# Binder design against a helix-turn-helix domain-containing protein

Target: MEDWVVRIVFPSTPDALRASKARNDRLALDWKFVERRTGATLVATQTLRRRTASSALAKAARMVEWIQRVAEAEIDPISVSVHPDGTPEQVPELVTLAEIAVQLGVSRQRVQQLSKQTWFPPPVARTKSGPIYTLADAMQLQRVRETKKGNSYGRQSAD

Starting binder: EITEIRIRIIVRNGGGPDFPSVFHFRPPGGSLLEQLREFAREVRRRFPNALAIYISRSRRRRR

Computed backbone of the complex, before any changes:
Amino acid sequence: MEDWVVRIVFPSTPDALRASKARNDRLALDWKFVERRTGATLVATQTLRRRTASSALAKAARMVEWIQRVAEAEIDPISVSVHPDGTPEQVPELVTLAEIAVQLGVSRQRVQQLSKQTWFPPPVARTKSGPIYTLADAMQLQRVRETKKGNSYGRQSAD
Amino acid sequence: EITEIRIRIIVRNGGGPDFPSVFHFRPPGGSLLEQLREFAREVRRRFPNALAIYISRSRRRRR
């Protein structure tokens, strides 16, 4: 009994563009062309009234299949998402402690120790394998860590 | 050519009042549509109260 937003992102290929312009009445899709420095994509959205996210996800599979039929071509999406209507369309990019360790160039054990400090960003979610953070917080963490190193060096180093 | 499929499922969690639990799955590479079909059935069974589902494909980590 909720409104679910299904969002499907395709690469901007001729086949995907053709499908976006065909305007199939049965799909009632809202298409947007999105440009970025890494490339262009076509985004199809539909709001569905379903009881569960899994029901909306099953519909997303059928939507991709119908889009391919309209395009008469295989078009594999880049991403598919289902989220409640009224939440942000964008999901922040999420990282694990292991991914933070790679970003910082330290061991996972070291990041786990760091994660106990009061200045370490709070997780936004938790999994069986550990806490989850936003990429934005991880990048800010890298900046803070570099600033702390600068503070330490400022006592001793010359430039 | 290196393709990785990442699936994230957000579920309501009673353990923490301020944030939900996230499940991550990284199936073998391949078509996102194939994973979408297969996973839609599994989500209904394993995560009936999912709050959000995100499936994406990305290239490699080993460029």

All structures and binding effects here are model predictions, and experiments might show otherwise.

## Strand 3 and the start of helix 1

The first step changed the binder's G to D at position 16, R to L at 57 and R to P at 59. Modeling suggested far looser binding, with no reliable pose. Only R57 had held steady contacts, including a salt bridge to target D76 that leucine cannot form.

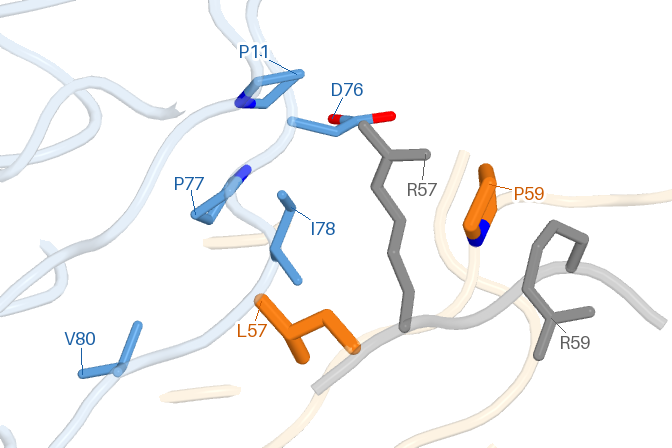
Positions 57 (R to L) and 59 (R to P) with target D76, P77 and I78; old side chains are gray, new ones orange and target residues blue. Each close-up shows one of several predicted models, with close polar atoms joined by dashes; the text follows the consensus of the predictions, so the two can differ.

With F to V at position 19, L to E at 32 and R to K at 57, the binder was predicted to associate much less readily. No dependable complex emerged. L32 had rested against target P77, S79 and V80, where glutamate would bring a negative charge close to target D76.

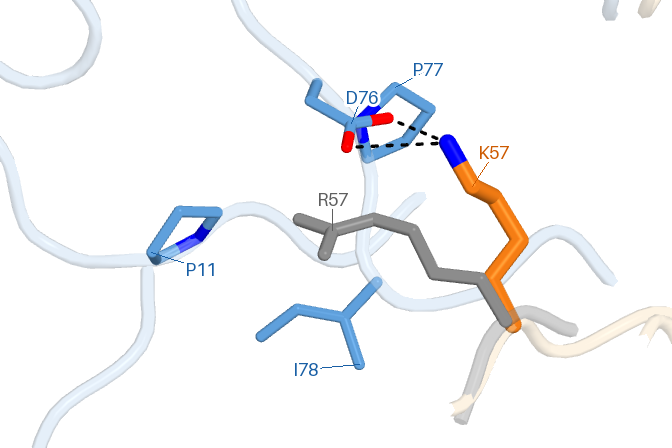
R to K at position 57, with target D76, P77 and I78.

On changing V to I at position 22, L to I at 32 and I to V at 53, predicted binding fell steeply and the pose became uncertain. All three edits preserved hydrophobicity, so shape may matter at L32, or at I53, which had touched target A53 and L57.

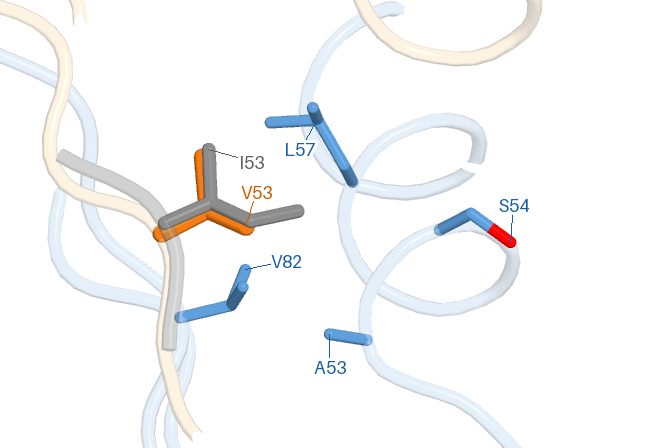
I to V at position 53, with target A53, L57 and V82.

Next came P to D at position 20, F to L at 23 and I to V at 55, and the modeled complex suggested looser binding. V55 kept its contact with target L57 and its backbone hydrogen bond to target V80. Elsewhere, L32 lost target S79 and V80, and F19 lost target R126.

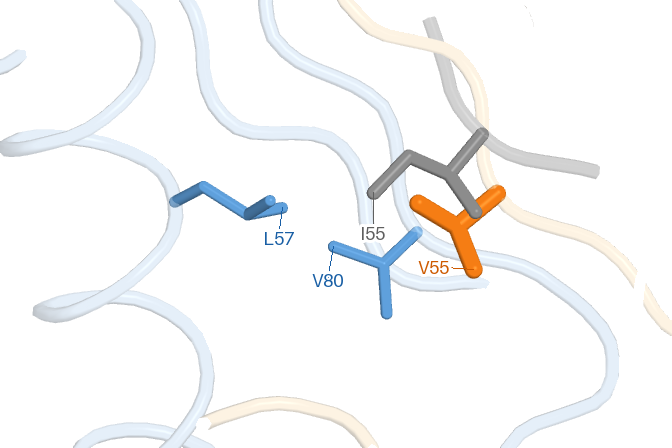
I to V at position 55, with target L57 and V80.

A variant with R to K at position 6, L to V at 33 and R to T at 37 was expected to associate far less readily. Threonine could not maintain R37's salt bridge to target E65, and the backbone hydrogen bonds from positions 32 and 33 to target D76 disappeared.

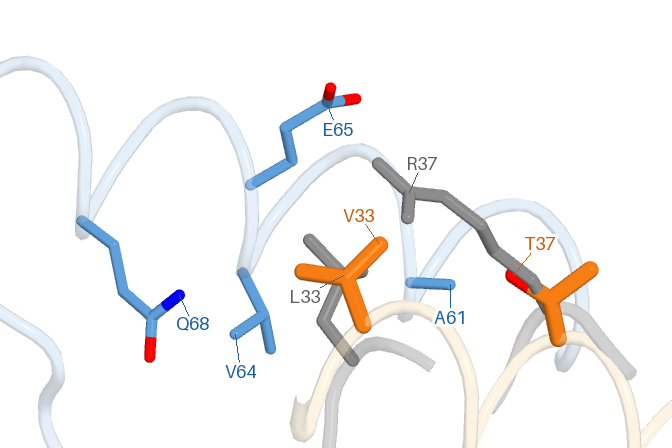
Positions 33 (L to V) and 37 (R to T) with target V64 and E65, the old binder overlaid on the new pose.

After S to Q at position 21, L to F at 51 and I to D at 55, computed binding dropped sharply, leaving no trustworthy pose. S21 and L51 had only grazed the target. Placing aspartate where I55 had met the hydrophobic target L57 was probably costly.

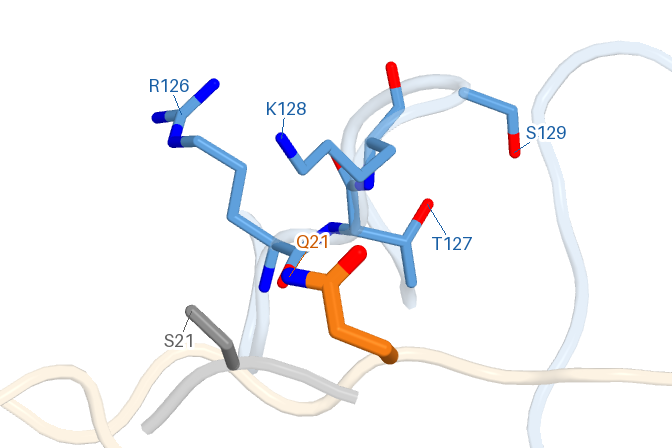
S to Q at position 21, with target R126 to S129, the variant overlaid on the earlier pose.

## The periphery and the paired strands

The next step combined G to D at position 16, S to V at 58 and R to P at 59. Modeling suggested tighter binding, and this became the parent sequence. None of these positions held a steady contact before or after, so the contacts offer little explanation. The pose shifted, with L32 gaining target I78 but losing target S79. Two edits had also appeared in the first step, which points to the loss of R57 as the likely problem there.

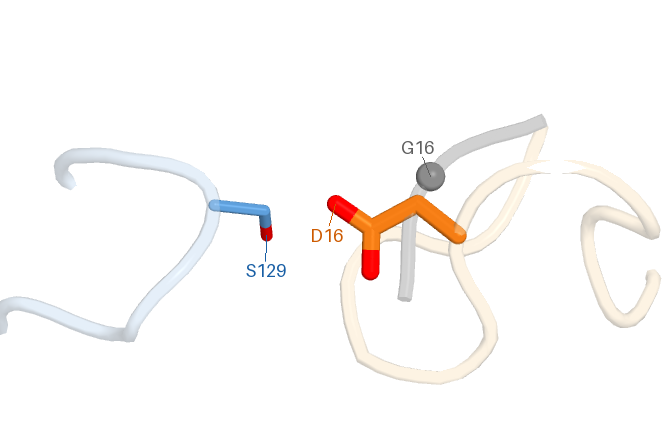
G to D at position 16, with target S129, the old binder overlaid on the new pose.

With V to F at position 11, G to S at 15 and L to H at 51, the binder was predicted to associate less readily than the new parent sequence. H51 settled against target P84, and S31 gained a hydrogen bond to target D76. These gains do not explain the decline.

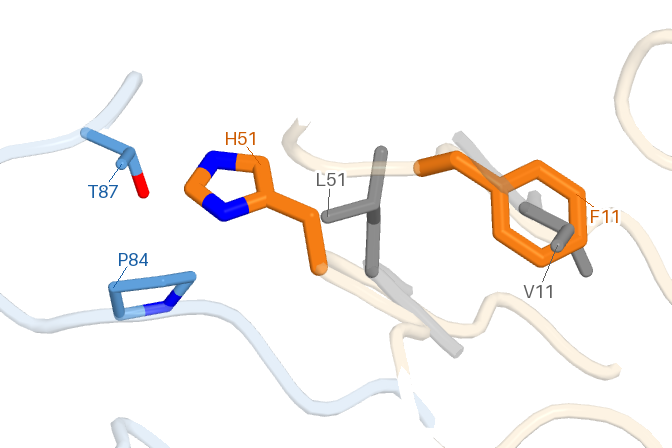
Positions 51 (L to H) and 11 (V to F), with target P84 and T87.

On changing L to Y at position 32, I to L at 53 and R to L at 57, predicted binding plunged, with no reliable pose. Leucine again removed the salt bridge to target D76, and tyrosine may have been too bulky beside target P77, I78 and V80.

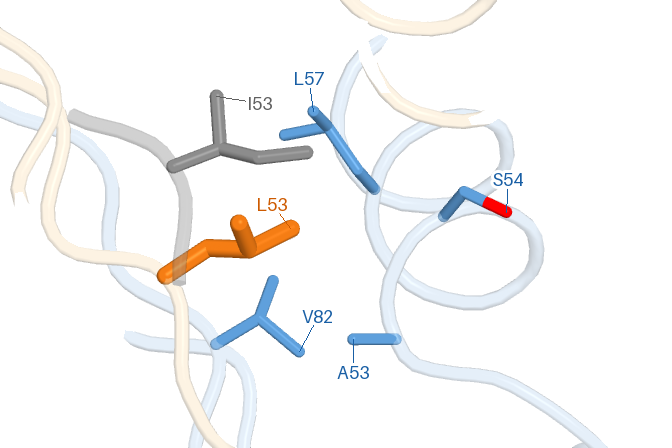
I to L at position 53, with target A53, L57 and V82.

For F to Y at position 19, L to N at 32 and I to V at 53, the model suggested much looser binding. N32 hydrogen-bonded to target D76 but gave up leucine's hydrophobic contacts with target I78 and V80. V53 kept its backbone bond to target V82 but lost target A53.

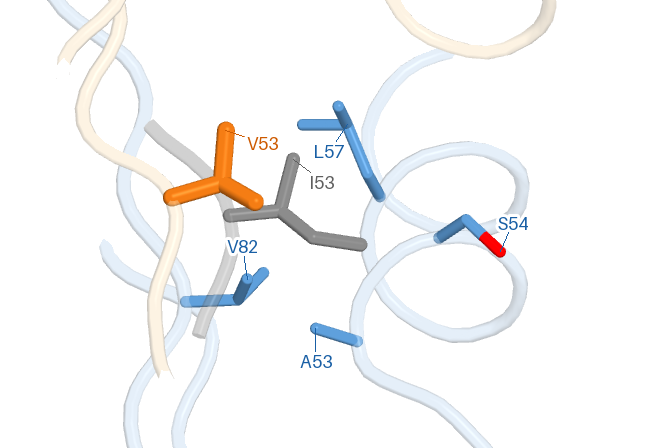
I to V at position 53, with target A53, L57 and V82.

A variant with H to Y at position 24, A to M at 52 and R to F at 57 was expected to associate far less readily. F57 lay along target P77 to V80 and kept the backbone bond to target I78, but the salt bridge vanished. Positions 24 and 52 lost their firm contacts with target E99 and H83, respectively.

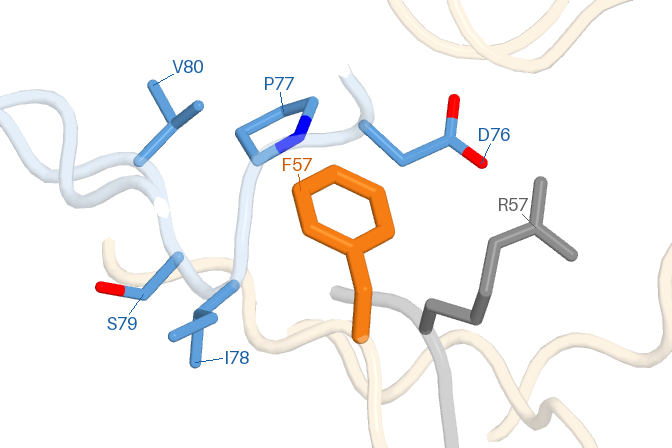
R to F at position 57, with target D76 to V80.

## The face of helix 1

After I to V at position 10, L to F at 32 and I to R at 55, computed binding fell heavily and the pose was unresolved. A ring may have crowded L32's site, while arginine brought charge to the hydrophobic contact with target L57.

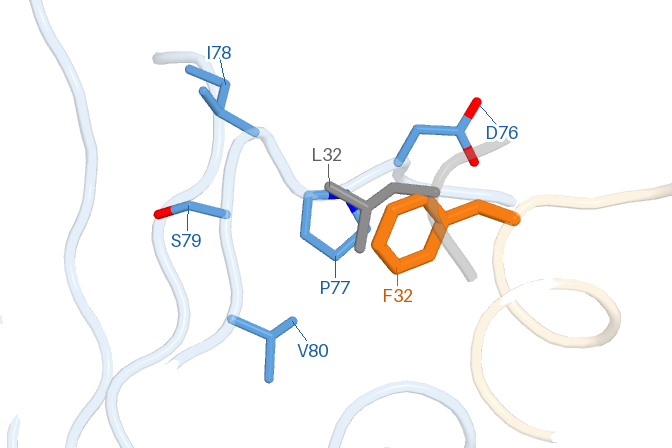
L to F at position 32, with target D76 to V80.

For L to D at position 32, R to L at 57 and R to E at 61, modeling suggested far looser binding, without a dependable pose. Target D76 lost its positive partner and would have faced another carboxylate, a plausible source of repulsion.

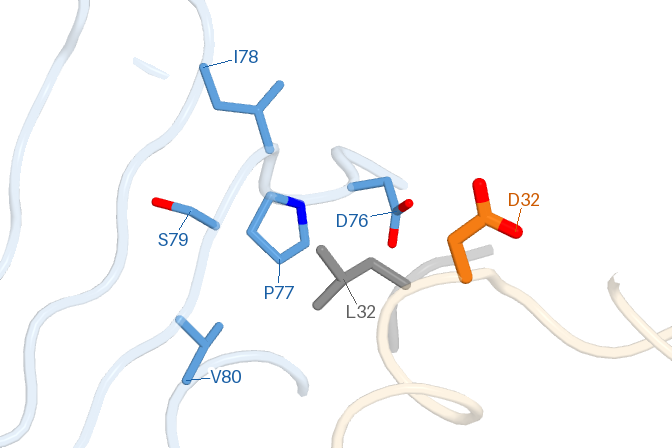
L to D at position 32, with target D76 to V80, the variant overlaid on the earlier pose.

With L to Q at position 36, Y to L at 54 and R to K at 63, the binder was predicted to associate much less readily. L36 had spanned target L57, A61 and V80, whereas polar glutamine retained only A61. L54 still touched target S81 and added target V91.

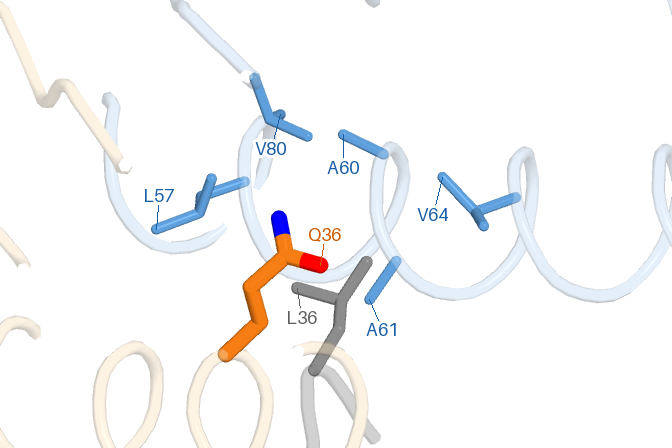
L to Q at position 36, with target L57, A61 and V80.

On changing F to N at position 19, L to N at 36 and A to Y at 52, predicted binding dropped steeply. N36 hydrogen-bonded to the backbone of target L57 but lost target A61 and V80, again suggesting that this patch prefers a nonpolar partner.

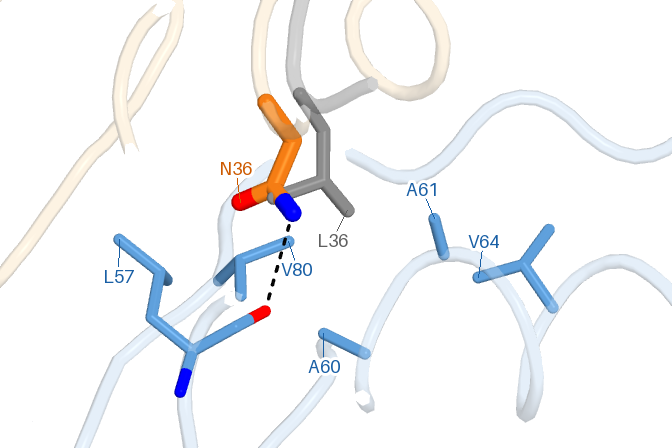
L to N at position 36, with target L57, A61 and V80.

For F to Q at position 19, L to R at 32 and R to N at 44, the model suggested looser binding. R32 formed a salt bridge with target D76, and N44 a hydrogen bond with target S54. These apparently did not offset losses that included L32's contacts with target P77, I78 and V80.

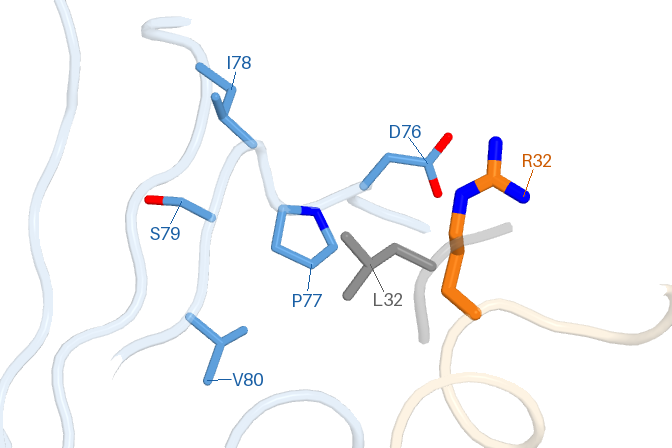
L to R at position 32, with target D76 to V80.

A variant with R to Y at position 6, L to I at 36 and R to I at 37 was expected to associate less readily. I36 preserved leucine's contacts and Y6 reached target L94 and V124. However, I37 could not form the salt bridge to target E65, and L32 lost its hold on target D76, I78 and V80.

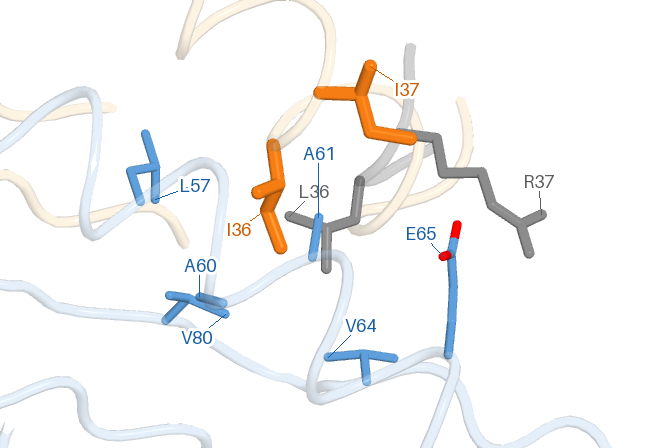
Positions 36 (L to I) and 37 (R to I), with target L57, A61, E65 and V80.

After G to S at position 15, A to V at 40 and I to L at 53, computed binding rose, and the variant became the parent sequence. S15 made no steady contact, while V40 and L53 kept their predecessors' partners, including target L57. F39 newly touched target L57 and I55 gained target V80, although L32 lost it. Fuller packing around target L57 may have helped, but no edit was tested alone.

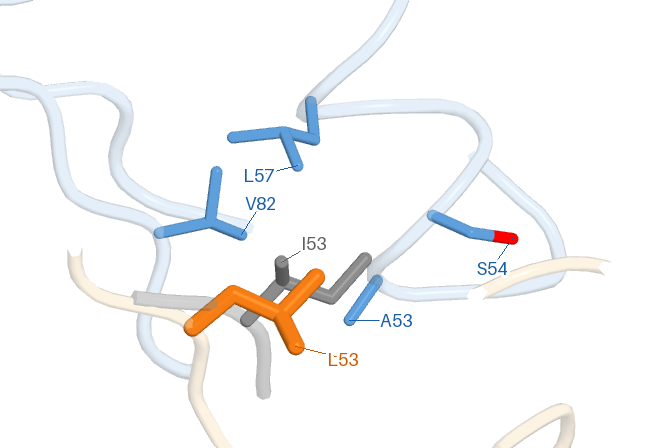
I to L at position 53, with target A53, L57 and V82.

## The whole interface

The best design carried S15, D16, V40, L53, V58 and P59. It had a confidently modeled interface and was predicted to bind far better than the starting binder.

Final binder: EITEIRIRIIVRNGSDPDFPSVFHFRPPGGSLLEQLREFVREVRRRFPNALALYISRVPRRRR

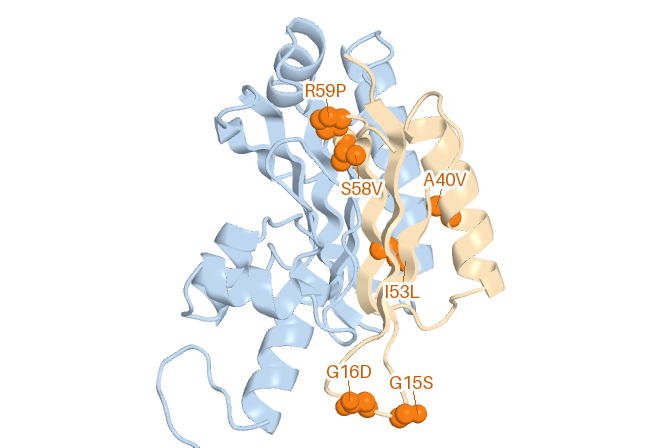
The final complex, with the target pale blue, the binder pale orange and side chains that differ from the start as orange spheres.

The predictions favor a binder strand that pairs with target I78, V80 and V82 through the backbone at positions 57, 55 and 53. They favor hydrophobic side chains at binder positions 36, 39, 40 and 53 around target L57, with isoleucine at 55 and leucines at 32 and 33, whose backbones bond to target D76. Arginines at 37 and 57 suit the acidic target E65 and D76.

Although edits always came in groups, the predictions argue against replacing L32 or either of those arginines, and against polar or charged side chains at 36 and 55.